# Changing a minibinder against the copper chaperone PCu(A)C

The target is the copper chaperone PCu(A)C from Hyphomicrobiales.

Target sequence: MKRLFTPVLMFTLSLAAGPAAFAHDYSAGDLQIDHPWSRATPMVAPVAGGYLKITNTGAESDTFLGGSSPIATAVEVHESTLQDGVARMRLLTAGVTIKPGETVELAPGATHLMFIKPTKVFKEGEKVEATLRFEKAGEIKVEFAVQGMGAKQPAENEDHQGHGATP

Starting binder: ELEELFEEVEELEEEKGDYDDEKAYELYMNAAQKLFKNIKNPSKKQKKAYVKFSMEAESSMPEQGVKFARKYIKKLKKELKKQ

In silico complex, binder last:
């Protein structure tokens, strides 16, 4: 008999792992930035997309203004909307406001970042450095994880292990 | 050249699911680059069209598959021919 005080061990082990599961990738003041990712490109392309989530846990609004990257001419915030079934793209020069408690997702087919005239191929499994700029929170350096060429969401959100590496 | 890319897209139209989407995006990007590089001294409008359609393709391609690649290649070619 004995050891059915496993409750203590299981409880301890579970709690030790729990807080890390909610850790955000990056923080800038009251802004939490999660899962910066991009898609692979087949060559040095005229543009590449950038995607992430921004959550404002503070009491005041902030504005995401875009960013910069050593491997691109610019990193701009764009909006894609469907109008009569047609995608329309526009540059958001005023940025994107994130209200208190709000999460803004930058995703394919929606609001997103664009790396303009990148100087390298975006290869799956690599990372692309960028600096994000917020009106109040300032600047924060992040890495965009390059996913597959047709990716629709970051791979880390799921156990898609059945795919094998495509290095 | 462009015709060869259209033939590759047609071969991919044999249902391949998400694999077809990834290949279709690659074929679009290759075709778009070839179309743009064949323009001697491209105008400001032609440069903007190249960037705009590439952004739209990236945002839309994973949902539309192989048919989308061919459609966007044709759209870009038509826009680059306008002056």
């Amino acid at each position: 008999m004995k050891r059915l005080f496993t409750p203590v061990l299981m409880f301890t082990l579970s709690l030790a792992a729990g807080p890390a599961a909610f850790a955000h990738d990056y923080s800038a003041g009251d802004l939490q930035i999660d899962h910066p990712w991009s898609r692979a490109t087949p060559m040095v392309a005229p543009v590449a997309g950038g995607y992430l989530k921004i959550t404002n846990t503070g009491a005041e609004s902030d504005t995401f203004l875009g960013g910069s990257s050593p491997i691109a001419t610019a990193v701009e915030v764009h909006e894609s909307t469907l109008q009569d079934g047609v995608a329309r793209m526009r540059l958001l020069t005023a940025g994107v406001t994130i209200k208190p408690g709000e999460t803004v997702e930058l995703a394919p087919g929606a609001t997103h970042l664009m790396f303009i005239k990148p100087t390298k191929v975006f290869k799956e499994g690599e990372k692309v450095e960028a600096t994000l700029r917020f009106e109040k929170a300032g600047e924060i350096k992040v890495e965009f994880a390059v996913q597959g060429m047709g990716a629709k969401q970051p791979a880390e959100n799921e156990d898609h292990q059945g795919h094998g590496a495509t290095p | 050249e462009l015709e060869e890319l259209f033939e590759e897209v047609e071969e991919l139209e044999e249902e391949k699911g998400d694999y077809d989407d990834e290949k279709a995006y690659e074929l679009y990007m290759n075709a778009a680059q070839k179309l743009f590089k064949n323009i001697k001294n491209p105008s400001k409008k032609q440069k903007k069209a190249y960037v705009k359609f590439s952004m739209e393709a990236e945002s839309s391609m994973p949902e539309q598959g192989v048919k989308f690649a061919r459609k966007y290649i044709k759209k870009l070619k038509k826009e680059l021919k306008k002056q």

All structures and effects on binding here are computed predictions, not laboratory measurements.

## Binder helices 2 and 3

My guess from the prediction is that M55V, in helix 3, weakens binding. The methionine rests against target V47, H78, M89 and M114, whereas the valine mutant cannot be placed reliably. Lost reach may matter in this starting pose, but there are no new contacts to confirm that. The starting design remains the incumbent.

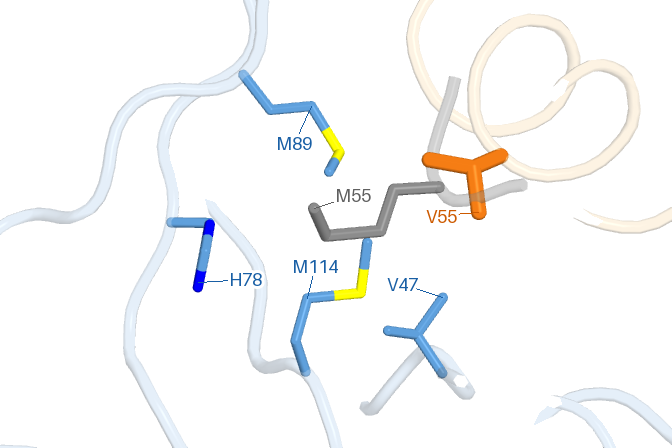
M55V with target V47, H78, M89 and M114, showing the old side chain in gray, the new one in orange and target residues in blue. In every panel, a dashed line is a polar contact in that particular model; a bond that most other predictions lack is treated as absent in the text.

For this binder, Q33Y in helix 2 is predicted to help binding. Both side chains lie against target M43, but an aromatic ring plausibly offers the methionine a broader nonpolar surface. Binder E58 gains contact with target M114, and binder S59 forms a backbone-to-backbone hydrogen bond with target G109, while binder E26 leaves target P42. Q33Y is carried forward.

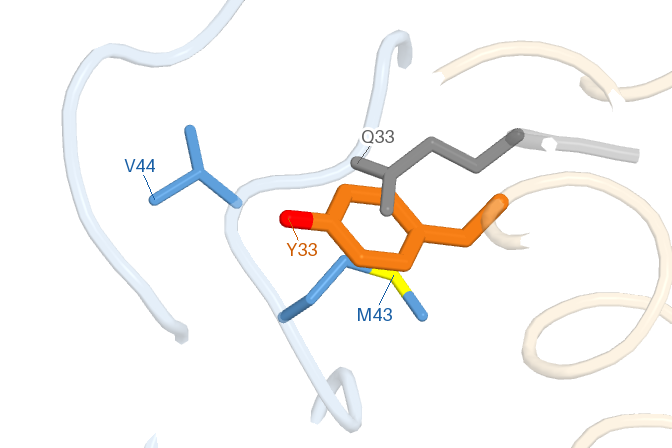
Q33Y beside target M43 and V44.

Applied to the incumbent, E58Q in helix 3 disfavors modelled binding. The glutamate makes a salt bridge with target R39 and hydrogen bonds to target Y51 and the G49 backbone. Glutamine loses these and simply sits against target A48 and M114, suggesting that the negative charge organizes this polar cluster. E58 stays.

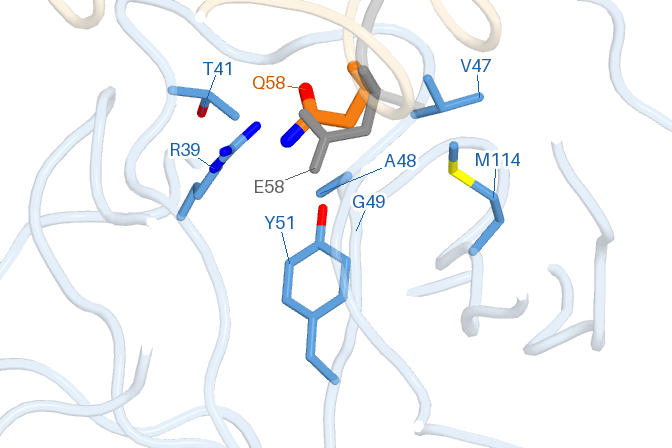
E58Q among target R39, A48, G49, Y51 and M114.

In silico, the affinity of the helix 2 mutant E22L falls far below the incumbent's. The glutamate only grazes target G150, and the mutant has no dependable pose. So light a contact does not explain so large a loss. E22 stays.

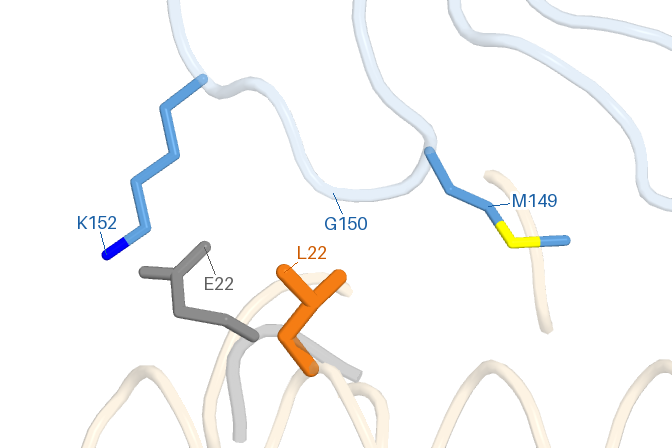
E22L near target M149, G150 and K152.

## Helix 1 and the loop before helix 4

After G17D in helix 1, the binder is expected to bind about as before. Neither residue keeps a lasting contact with the target, so the added charge probably has little to act on. The change is not kept.

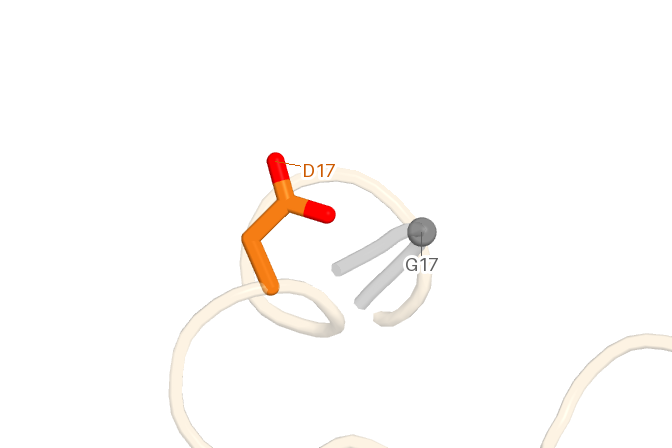
G17D, with the old binder laid onto the new pose and no target residue close enough to draw.

My guess from the modelling is that the loop change M61E strengthens binding greatly. The methionine only brushes target R39; the glutamate settles against target P108, and the pose shifts. Binder Y25 gains a hydrogen bond to target R39, and binder Y33 spreads onto target P42 and A45. In exchange, binder M29 leaves target P42, and binder E58 loses its salt bridge to target R39 and its side-chain hydrogen bond to target Y51. The benefit may come from this overall reseating more than from any single contact. M61E joins Q33Y in the incumbent.

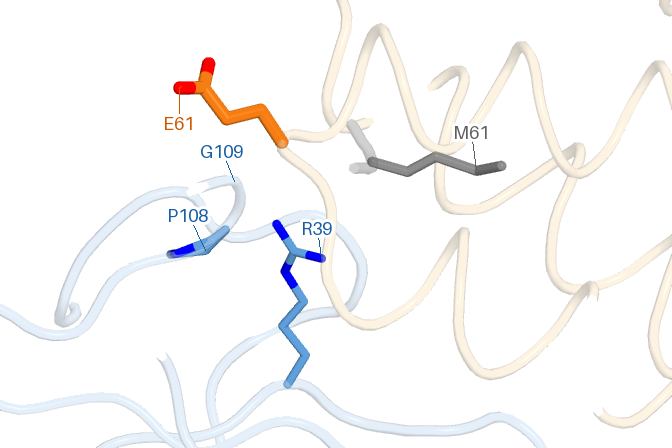
M61E with target R39, P108 and G109.

## The aromatic residues of helix 2

For this binder, Y33H is predicted to be roughly binding-neutral. Histidine keeps the tyrosine's contacts with target P42 and M43 but loses A45, while binder S59 gains contact with target M89 and a hydrogen bond to target H112. A smaller ring appears sufficient here. The incumbent keeps Y33.

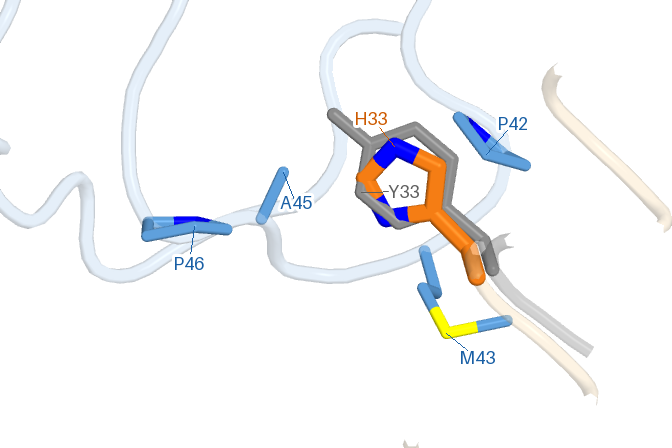
Y33H beside target P42, M43, A45 and P46.

Applied to the incumbent, Y25L leaves computed binding about the same. The tyrosine hydrogen bonds to target R39 and lies against R39, M149 and G150; leucine retains only G150. Other contacts come and go, and the gains may compensate: binder E22 meets target A151, and the backbone of binder A57 bonds to target R39. Y25 stays.

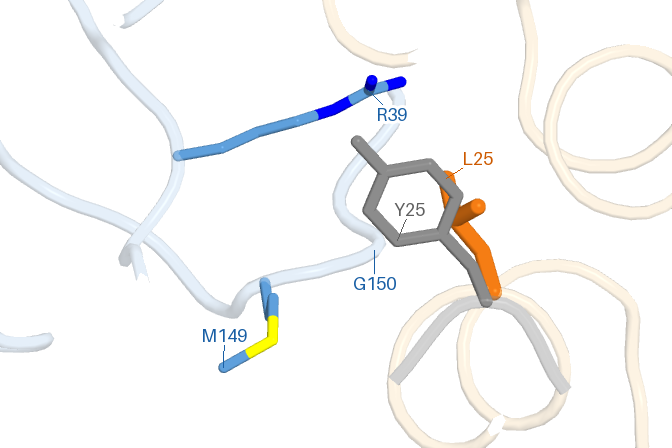
Y25L with target R39, M149 and G150.

## Helices 3 and 4 against the target's strands

In silico, the M55T mutant's affinity is on par with the incumbent's. Methionine presses against target V47, M89 and M114, which threonine only skims, and binder S59 gains a hydrogen bond to target H112. Close packing here thus seems dispensable in this pose. Valine was tried before Q33Y and M61E, so its different outcome could reflect either the background or the side chain. M55 stays.

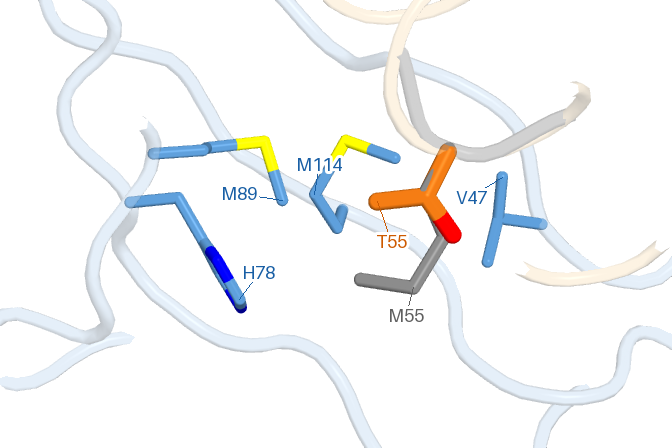
M55T facing target V47, H78, M89 and M114.

After S59F in helix 3, the binder is expected to bind more loosely. Serine touches target H112 and shares a backbone hydrogen bond with target G109. Phenylalanine keeps both and adds target V47, A48, G49, M89 and M114, yet binder E61 loses target P108. The bulky ring may displace the neighboring binder loop, costing more than its extra contacts return. The change is dropped.

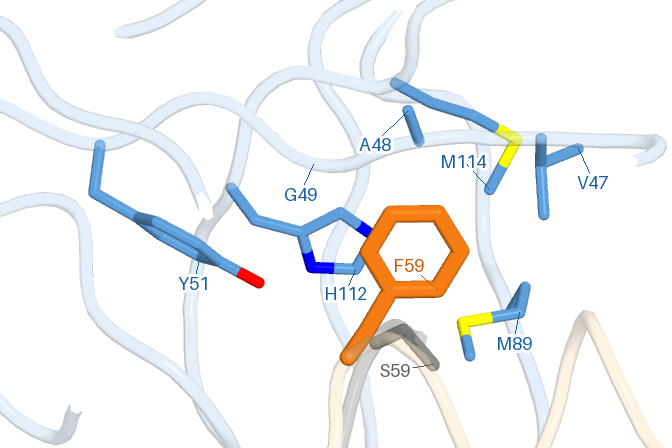
S59F among target V47, A48, G49, M89, H112 and M114.

My guess from the prediction is that E58K weakens binding greatly. Lysine preserves the glutamate's contact with target V47 and its backbone hydrogen bond to target Y51, and adds a bond to the V47 backbone. These contacts do not explain the loss. A positive charge near target R39 is a plausible cause, consistent with the smaller penalty for neutral glutamine earlier. E58 stays.

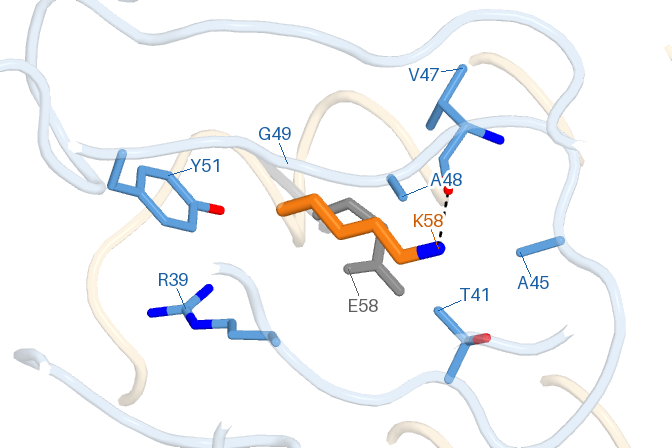
E58K near target R39, V47 and Y51.

For this binder, S54T in helix 3 is modelled as roughly binding-neutral. Both residues rest on target P46, so there seems to be room for the extra methyl group but little reward. The change is not kept.

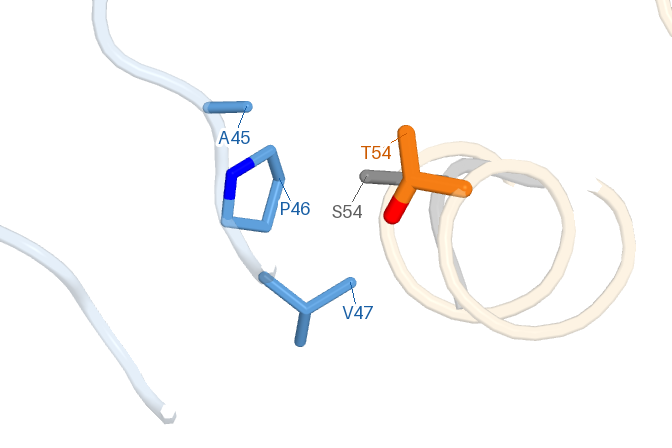
S54T beside target A45, P46 and V47.

Applied to the incumbent, F68Y in helix 4 makes little difference to predicted binding. Phenylalanine leans on target A87, which tyrosine hardly reaches, suggesting that this contact contributes little. F68 stays.

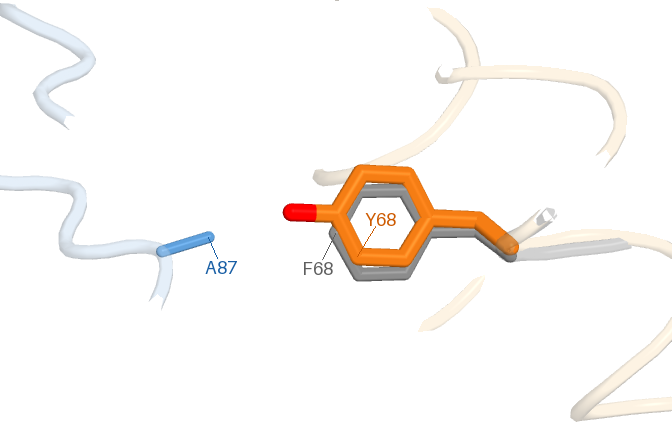
F68Y next to target A87.

In silico, the S59Q mutant's affinity declines sharply relative to the incumbent. Glutamine keeps the serine's contacts with target G109 and H112 and extends to M89 and M114, while binder E22 gains target A151 and K152. As with phenylalanine, however, binder E61 comes away from target P108. A polar and an aromatic replacement share this effect, which points to size as the likely problem. S59 stays.

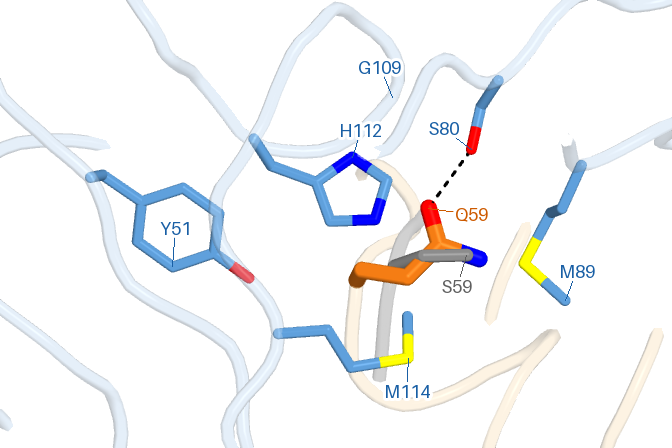
S59Q among target M89, G109, H112 and M114.

## Helix 2 beside target R39

After Y25D, the binder is expected to bind much more loosely. The tyrosine's contacts with target R39, M149 and G150 disappear, aspartate finds no stable partner, and the pose differs. Since leucine is tolerated without the hydrogen bond, the likelier cause is replacing nonpolar bulk with a short, charged group. The change is dropped.

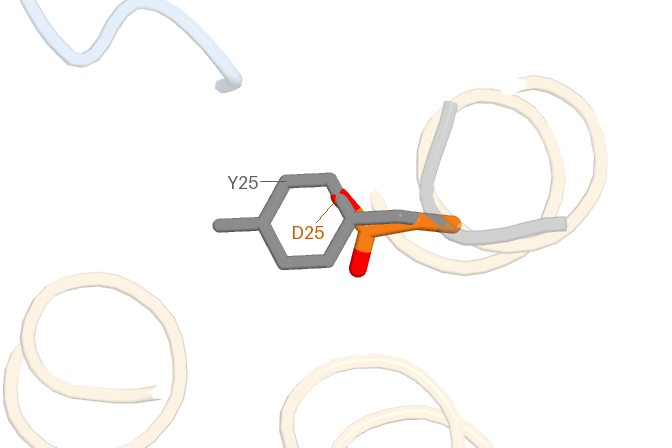
Y25D, with the old binder laid onto the new pose and no target residue near enough to draw.

## The whole interface

The best design carries Q33Y and M61E. It is predicted to bind far better than the start, with a confidently modelled interface.

Final binder: ELEELFEEVEELEEEKGDYDDEKAYELYMNAAYKLFKNIKNPSKKQKKAYVKFSMEAESSEPEQGVKFARKYIKKLKKELKKQ

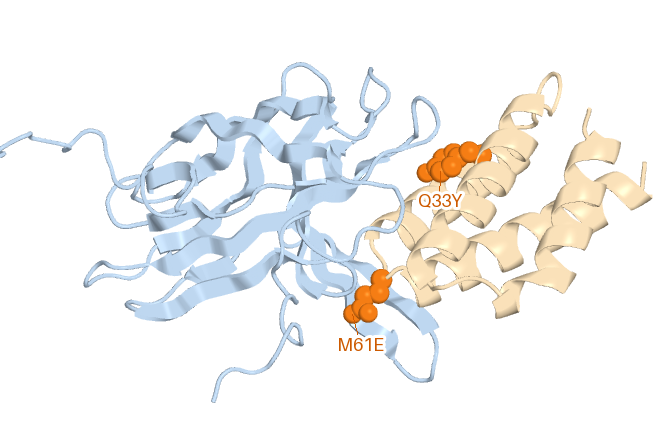
The final complex, with the target pale blue, the binder pale orange and the side chains changed by Q33Y and M61E as orange spheres.

On binder helix 2, the predictions favor a ring at position 33 against target P42 and M43, and nonpolar bulk, tyrosine or leucine, at 25 beside target G150. Further along the binder, they favor glutamate at 58, a small serine at 59 with its backbone bonded to target G109, and glutamate at 61 against target P108. In the final pose, binder positions 54 and 55 tolerate threonine, and 68 tolerates tyrosine.

The predictions argue against aspartate at binder position 25, leucine at 22, removing or reversing the charge at 58, enlarging 59 and, at least in the starting design, valine at 55. Extra contacts alone do not ensure better predicted binding, particularly when the binder loop loses its hold on target P108.